# Substitutions in an antibody Fv against Lipomyces acylphosphatase

Target, acylphosphatase from Lipomyces: MDPLRRIAFEVQGRVQGVGFRRFVERKALSIGDMSGWVLNAKNGAVKGEAQGAADDLERLIEALKSGPFSSRVDKVDYNFIHVISSETGFVIRPGRW

Starting Fv, numbered sequentially along each chain: VH: QVQLQQSGPELVKPGASVKISCKASGYTFTSYYINWVKQRPGQGLEWIGRINPGNGETNYSEKFKGKATLTADKSSSTAYMHLSSLTSVDSAVYFCARPRGALVGGLALHYWGQGTSVTVSS VL: DILLTQSPAILSVSPGERVSLSCRASQSVSKYLHWYQQRTNGSPRPLIKYIEFSVSGIPSRFSGSGSGTDFTLNINSVESEDIADYFCQQTYGGVYTFGAGTKLELK

The two are predicted to dock like this:
Amino acid sequence: MDPLRRIAFEVQGRVQGVGFRRFVERKALSIGDMSGWVLNAKNGAVKGEAQGAADDLERLIEALKSGPFSSRVDKVDYNFIHVISSETGFVIRPGRW
Amino acid sequence: QVQLQQSGPELVKPGASVKISCKASGYTFTSYYINWVKQRPGQGLEWIGRINPGNGETNYSEKFKGKATLTADKSSSTAYMHLSSLTSVDSAVYFCARPRGALVGGLALHYWGQGTSVTVSS
Amino acid sequence: DILLTQSPAILSVSPGERVSLSCRASQSVSKYLHWYQQRTNGSPRPLIKYIEFSVSGIPSRFSGSGSGTDFTLNINSVESEDIADYFCQQTYGGVYTFGAGTKLELK
């Protein structure tokens, strides 16, 4: 049994400029002390990676589908990726270009 | 359901060694660090170090290098701390503790064992 | 190592008072500052993680604030069950450290 998993995710919709990155950070830390990162992508999406227990990641994915109060989430895509052994915490990265 | 059950009190003489155990249950042992913390009577908490039970990698506070050795036995889901060359300053309660999050840095210690009292008497 | 200095060492209060416990770091610890409660003869338990996130099951009268090097644990209205030692911890560095603690006691 391997409870530790990592996902890459992308959230599309009206998701930038609405506190979405802080929402993701707060959820990742509060749900399961998850590690990873989130940023605003050039295409208008919010994207990132999250690592944690499988059940905690499911809860994070459900939170991404809702988003913060002022957002409109149209789509959440994610896929599993390799876990990382040296990451510290969950961070908001600079991202817009 | 996560439990960390530590071994019982130890009364030892100066110069001896002691091995404290921390038996884990209710979760996948190899997926989470086990941390060790020292508390002398009336004193604060000191972080000793941590072990990744999956691969045996350890990190130690500089103060405890040479004093503490951390190991883990996957087959029994038990972490161990060996303390060597005991003196009166080693008399303390020792806790094992586990973060809620798995195998990443920066985590708070969420689950704590009940503590193991070690008394070094002359 | 990153030194955490807690003040005051002992805080005497009456029930219902609002109290603030200070923790200062010798260098920035970013958001990796946590608070623990330890009652007499008990194990530590986490109260607040990452400066401000309340642990599940912790009463809402506990809150945390601060940034960088200066951090505060607040208890909005102290209850008798809050009589305990309180420790801050940083997990920013590769070596974790605790403050020396604040003992909260009744007047």
């Amino acid at each position: 049994m391997d409870p530790l998993r990592r996902i890459a995710f992308e959230v599309q919709g009206r998701v930038q400029g609405v506190g979405f990155r802080r929402f993701v950070e707060r959820k990742a830390l509060s749900i399961g002390d998850m590690s990873g990162w989130v940023l605003n992508a050039k295409n208008g999406a919010v994207k990132g990676e999250a690592q944690g227990a499988a059940d905690d990641l499911e809860r994070l994915i459900e939170a991404l589908k809702s988003g913060p109060f002022s957002s409109r989430v149209d789509k959440v895509d994610y896929n599993f990726i390799h876990v990382i052994s040296s990451e510290t915490g969950f961070v908001i990265r600079p991202g817009r270009w | 359901q996560v439990q960390l059950q530590q071994s019982g009190p130890e009364l030892v003489k100066p110069g001896a060694s002691v091995k404290i155990s921390c038996k884990a249950s209710g979760y996948t042992f190899t997926s989470y660090y086990i941390n060790w913390v020292k508390q002398r009577p009336g004193q604060g908490l000191e972080w000793i170090g941590r072990i990744n039970p999956g691969n045996g990698e350890t990190n130690y506070s500089e103060k405890f290098k040479g004093k503490a050795t951390l190991t883990a036995d996957k087959s029994s889901s038990t972490a161990y701390m060996h303390l060597s060359s005991l003196t009166s300053v080693d008399s303390a309660v020792y806790f094992c503790a586990r973060p809620r999050g798995a195998l990443v840095g920066g985590l708070a210690l969420h689950y704590w064992g009940q503590g193991t009292s070690v008394t070094v008497s002359s | 190592d990153i030194l955490l200095t807690q003040s005051p060492a002992i805080l005497s209060v009456s029930p219902g008072e609002r109290v603030s416990l200070s923790c200062r770091a010798s260098q920035s610890v970013s958001k990796y500052l946590h608070w623990y409660q330890q009652r007499t003869n008990g194990s530590p338990r986490p109260l607040i993680k990452y400066i401000e996130f309340s642990v599940s099951g912790i009463p809402s009268r506990f809150s945390g604030s601060g940034s960088g090097t200066d951090f505060t644990l607040n208890i909005n209205s102290v209850e008798s069950e809050d009589i305990a030692d309180y420790f801050c911890q940083q997990t920013y560095g590769g070596v974790y450290t605790f403050g020396a603690g604040t003992k909260l006691e009744l007047k």

All structures and effects described here are computed predictions, plausible but untested by experiment.

## Heavy R100W

Heavy R100W, in CDR-H3, is predicted to bind more weakly than the starting sequence. The arginine hydrogen-bonds to the backbone of target I31 and forms a salt bridge with target D56, despite lying near target R59. The variant has no reliable modelled pose, possibly because a bulky, neutral ring cannot reproduce these polar interactions.

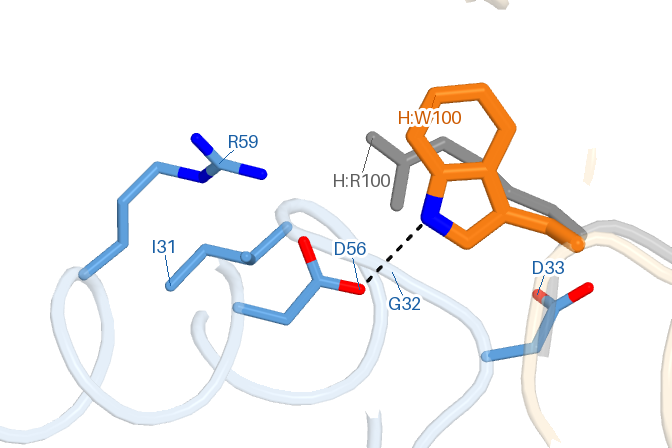
Heavy R100W near target I31, D56 and R59, with the old side chain gray, the new one orange and target residues blue. The close-ups each come from a single predicted structure, whose polar contacts are dashed; the text counts only contacts that most of the models share.

## Heavy A102M

With heavy A102M, the Fv is predicted to bind more tightly. This CDR-H3 alanine packs only against target L4, whereas methionine also reaches target P3 and A53. Its longer, flexible side chain probably covers more of this nonpolar patch. The variant becomes the parent sequence.

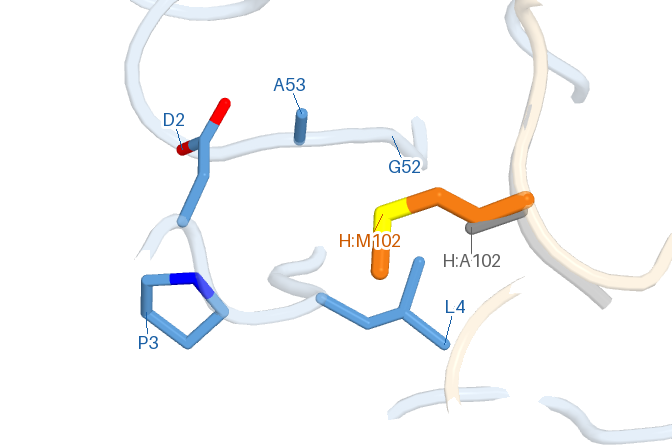
Heavy A102M beside target P3, L4 and A53.

## Light Y50F

Light Y50F, in CDR-L2, is predicted to weaken binding. The tyrosine rests against target L29 and D33 and hydrogen-bonds to the latter. Phenylalanine keeps the ring but lacks the hydroxyl, and the variant cannot be placed with confidence. This suggests that a polar tip is useful beside the aspartate.

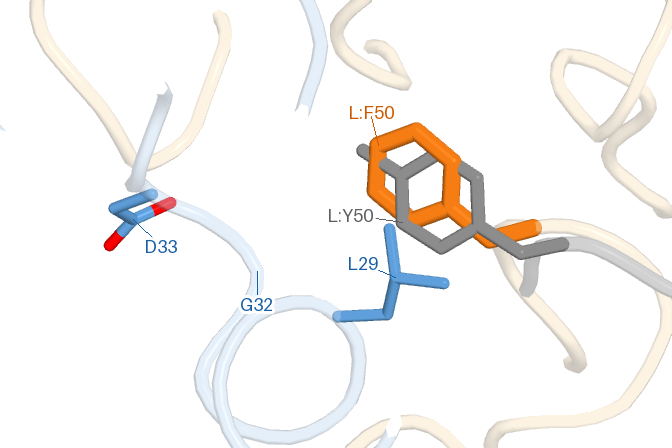
Light Y50F with target L29, G32 and D33.

## Light Y50W and light E52M

Combining light Y50W and E52M gives a variant predicted to bind more weakly. It removes both the tyrosine that hydrogen-bonds to target D33 and the CDR-L2 glutamate that pairs with target R26. No dependable pose emerges, and either substitution could be responsible.

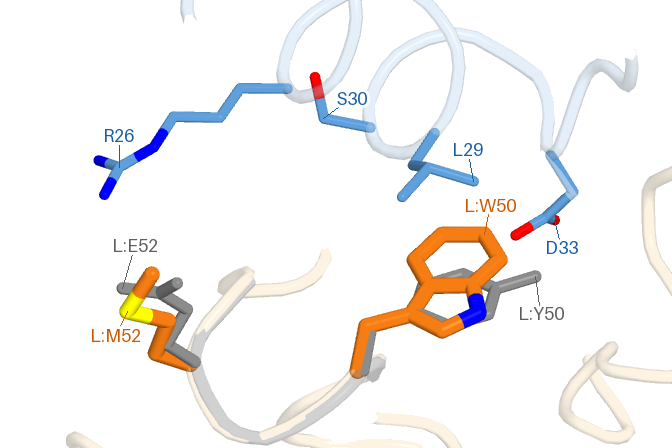
Light Y50W and E52M, laid onto the parent sequence's pose, with target R26, L29, S30 and D33.

## Heavy L107I

Tighter binding is predicted for heavy L107I, in CDR-H3. Both side chains pack against target D33, and the salt bridge from heavy R100 to target D56 disappears, so the contacts do not explain the gain. Branching nearer the backbone may suit the loop's shape. This substitution is carried forward.

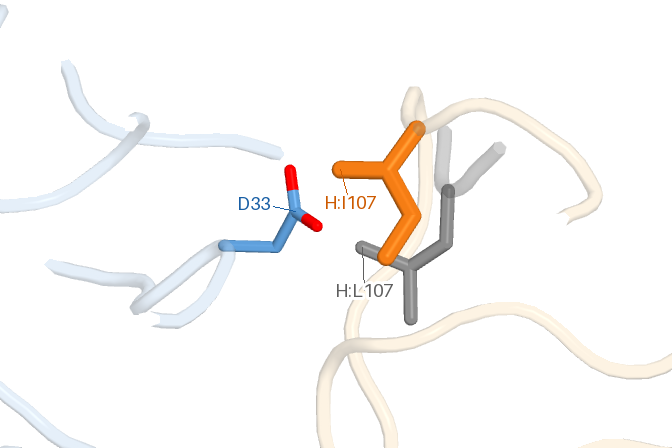
Heavy L107I next to target D33.

## Heavy Y33F and light K31R

Heavy Y33F together with light K31R is predicted to bind about as tightly as the parent sequence. The CDR-H1 substitution loses a marginal contact with target S86. In CDR-L1, arginine gives up the lysine's salt bridge with target E25 and hydrogen bond to the target F90 backbone, and sits near the like charges of target R22 and R26. New packing of light Y32 on target G89 and light Y50 on target D33 may compensate. Neither substitution is kept.

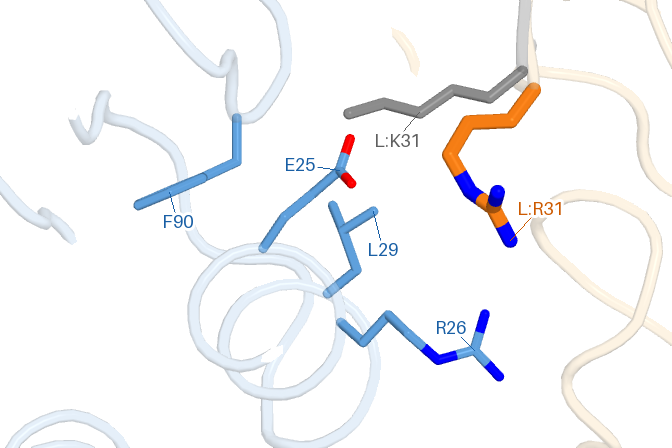
Light K31R among target E25, R26, L29 and F90.

## Heavy M102A and light K31S

The pairing of heavy M102A with light K31S is predicted to bind much more weakly. It removes the methionine that covers target L4 and A53 and the lysine that engages target E25 and F90, leaving the pose uncertain. Both replacements are probably too short to reach those partners, though their separate costs are unknown.

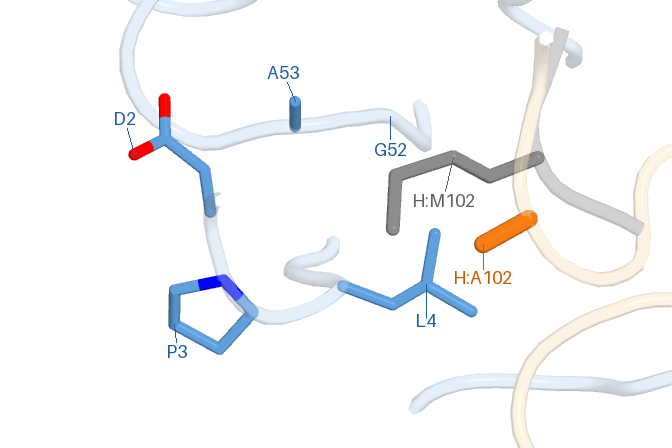
Heavy M102A facing target P3, L4 and A53.

## Heavy G101N and light Y32V

Much weaker binding is predicted when heavy G101N accompanies light Y32V. In CDR-H3, asparagine hydrogen-bonds to the backbone of target G32 and D33, which glycine only grazes. In CDR-L1, tyrosine brushes target T88, G89 and V91, and valine only G89. The pose shifts: heavy M102 and V104 lose target A53 and S35, respectively, while gaining P3 and L4, and heavy G105 loses its backbone hydrogen bond to target E87. The new bonds apparently cannot offset this rearrangement, which either substitution might cause.

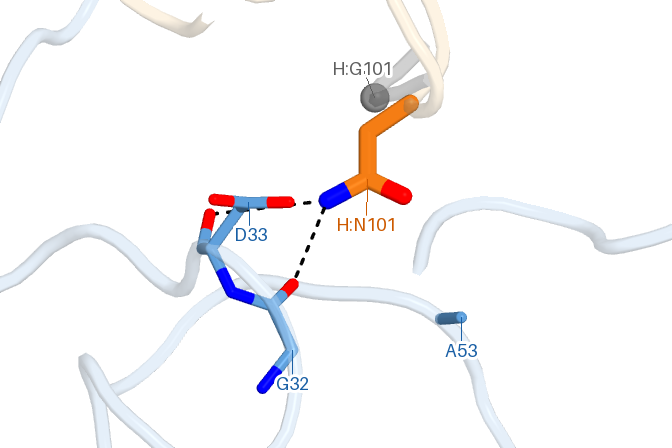
Heavy G101N with target G32, D33 and A53, the parent sequence laid onto the variant's pose.

## Heavy Y33F

On its own, heavy Y33F leaves predicted binding essentially unchanged. The faint contact with target S86 disappears, so the hydroxyl seems to contribute little. By inference, light K31R was also roughly neutral in the earlier pair. The parent sequence keeps its tyrosine.

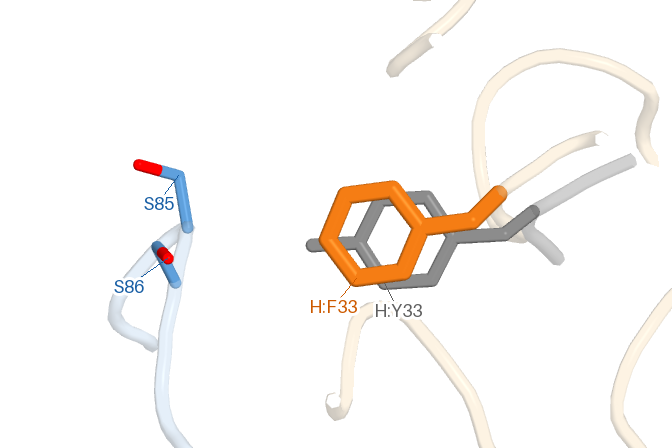
Heavy Y33F near target S85 and S86.

## Heavy A108P and light E52L

A variant carrying heavy A108P and light E52L is predicted to bind much more tightly. The CDR-H3 proline skims target D33, where alanine has no steady contact. The leucine only grazes target R26, as the glutamate does in the current parent sequence.

Larger changes occur elsewhere. Heavy R100 regains its salt bridge with target D56, heavy M102 reaches target P3 again, and heavy L103 packs against target D33. Meanwhile, heavy V104 leaves target S35, and heavy G105 loses its backbone bonds to target E87 and G89. Proline may hold the loop in a more favorable shape, but this variant cannot separate the two substitutions. Both enter the parent sequence.

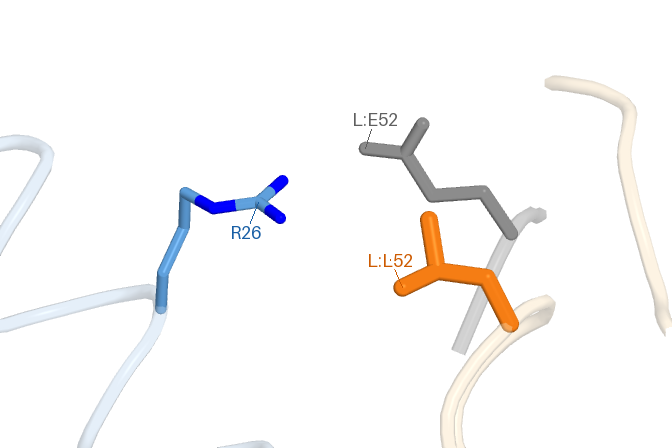
Light E52L beside target R26.

## Heavy N52F

No appreciable change in binding is predicted for heavy N52F. Neither asparagine nor phenylalanine makes steady contact with the target from this CDR-H2 position, which probably explains the tolerance. The parent sequence stays as it is.

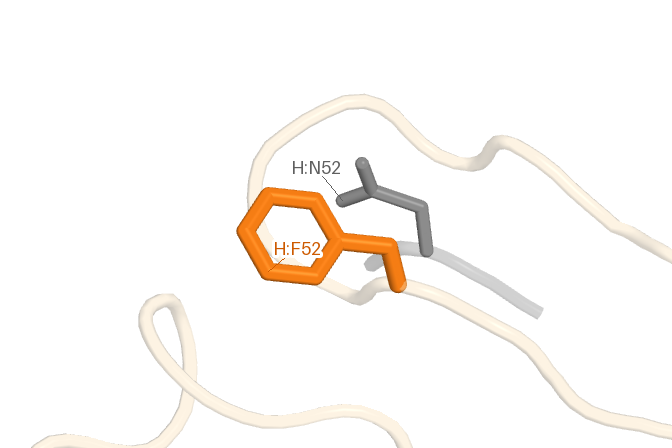
Heavy N52F, with no target residue close enough to be drawn.

## Heavy M102A and heavy P108A

Returning both positions to alanine, through heavy M102A and P108A, is predicted to make binding much weaker. The methionine that spans target P3, L4 and A53 is lost along with the proline beside target D33, and the model finds no convincing pose. Reduced nonpolar packing and a looser loop could both contribute.

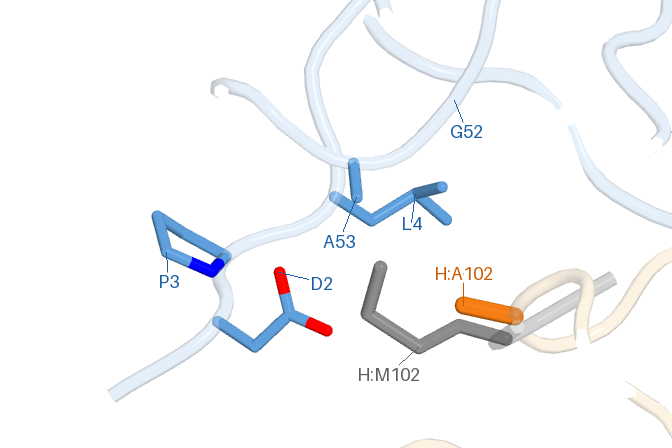
Heavy M102A opposite target P3, L4 and A53.

## Heavy N52F and light L52E

Heavy N52F combined with light L52E is predicted to bind more tightly. The phenylalanine still has no steady target contact, while the restored glutamate forms a salt bridge with target R26, which leucine merely brushes. Since heavy N52F alone is neutral, the charge pair is the likely source of the gain. This also suggests that the earlier large improvement came from heavy A108P. Both substitutions are retained.

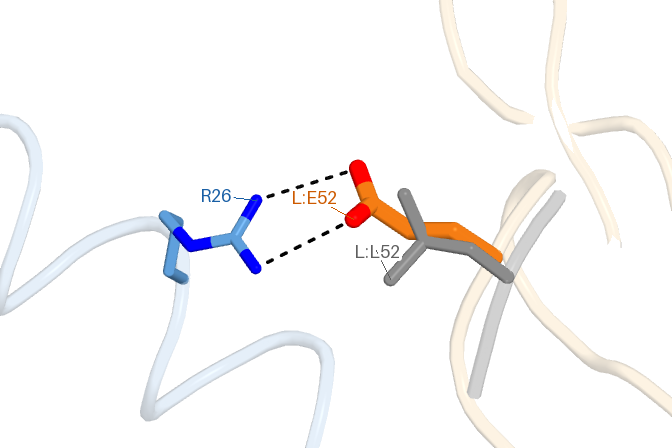
Light L52E next to target R26.

## Heavy S31G and light F53Y

With heavy S31G and light F53Y, the Fv is predicted to bind much more weakly. The CDR-H1 position has no steady target contact as serine or glycine. In CDR-L2, phenylalanine lies against target R26, L29 and S30 on a helix, whereas tyrosine keeps only the last two. The hydroxyl may displace the ring, although an indirect effect of the glycine cannot be excluded.

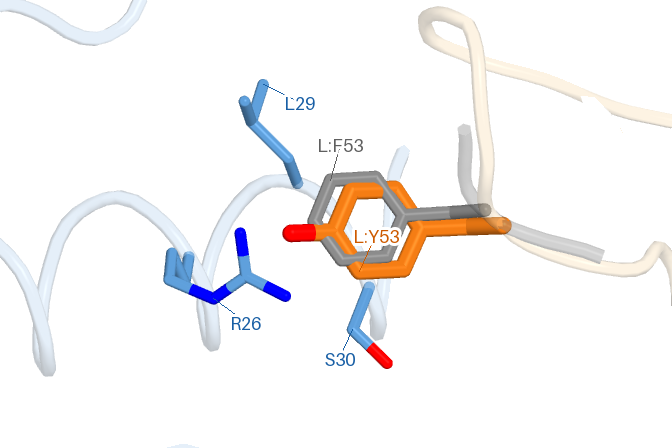
Light F53Y against target R26, L29 and S30.

## Heavy G101I

Heavy G101I is predicted to weaken binding greatly. Isoleucine packs against target D33, which glycine barely reaches. Light K49 and Y50 gain polar bonds to that aspartate, and light K31 packs on target E25. However, heavy R100 loses its packing on target D33 and heavy M102 loses target A53, as it does in the heavy G101N variant. The loop may need glycine's small size or backbone freedom to seat these neighbors.

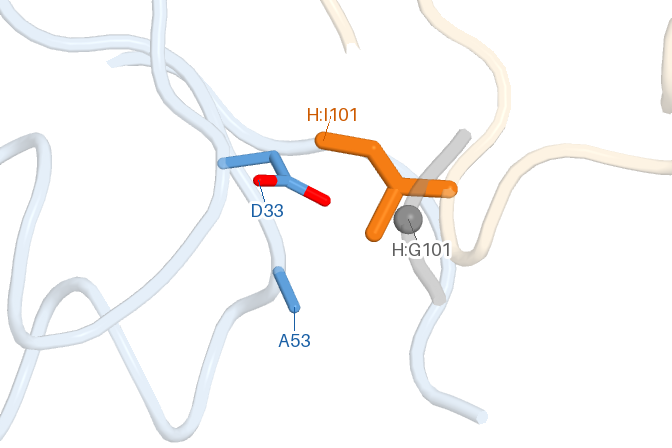
Heavy G101I near target D33 and A53.

## Light F53H

The light F53H variant is predicted to bind more weakly. Like tyrosine, histidine stays against target L29 and S30 but loses target R26. Because this substitution is made alone, it supports the inference that the helix prefers a wholly nonpolar ring here.

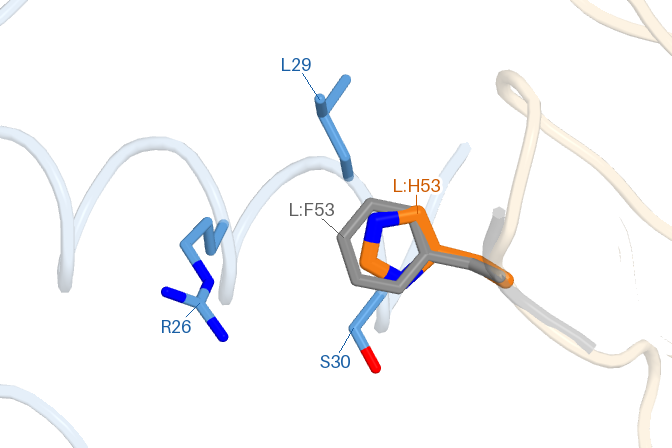
Light F53H with target R26, L29 and S30.

## Final design and target preferences

The best design carries heavy N52F, A102M, L107I and A108P with the original light chain. It has a confidently modelled interface and is predicted to bind much more tightly than the starting Fv.

Final sequence: VH: QVQLQQSGPELVKPGASVKISCKASGYTFTSYYINWVKQRPGQGLEWIGRIFPGNGETNYSEKFKGKATLTADKSSSTAYMHLSSLTSVDSAVYFCARPRGMLVGGIPLHYWGQGTSVTVSS VL: DILLTQSPAILSVSPGERVSLSCRASQSVSKYLHWYQQRTNGSPRPLIKYIEFSVSGIPSRFSGSGSGTDFTLNINSVESEDIADYFCQQTYGGVYTFGAGTKLELK

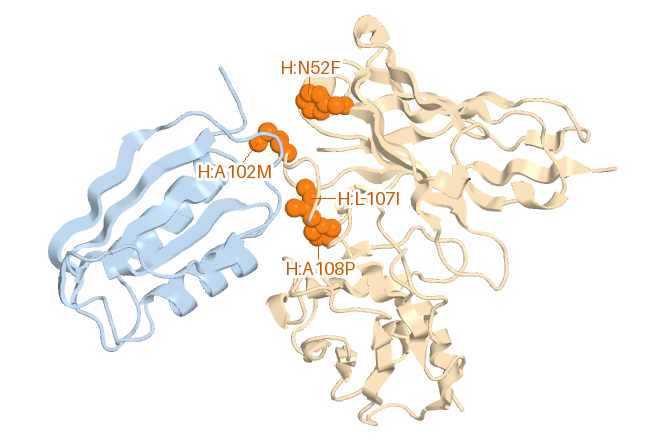
The final complex, with the target pale blue, the Fv pale orange and side chains that differ from the start as orange spheres.

The predictions favor a CDR-H3 that gathers around target D33. Arginine at heavy 100 pairs with target D33 and D56 and hydrogen-bonds to the backbone of target I31 and G32. Heavy 102 suits a long nonpolar side chain that spans target P3, L4 and A53, while heavy L103 covers target D33 to S35. Glycine at heavy 101, isoleucine at 107 and probably proline at 108 appear to support the loop's shape.

On the helix carrying target R26, L29 and S30, the predictions favor glutamate at light 52 to pair with the arginine and phenylalanine at light 53 to lie across all three. Tyrosine is preferred at light 50, against target L29, although its hydrogen bond to target D33 is absent from the final model. Heavy 33 and 52 tolerate phenylalanine with no clear predicted benefit.

The changes to avoid, on these predictions, are tryptophan at heavy 100, added bulk at heavy 101, alanine at heavy 102, loss of the tyrosine at light 50 and more polar rings at light 53.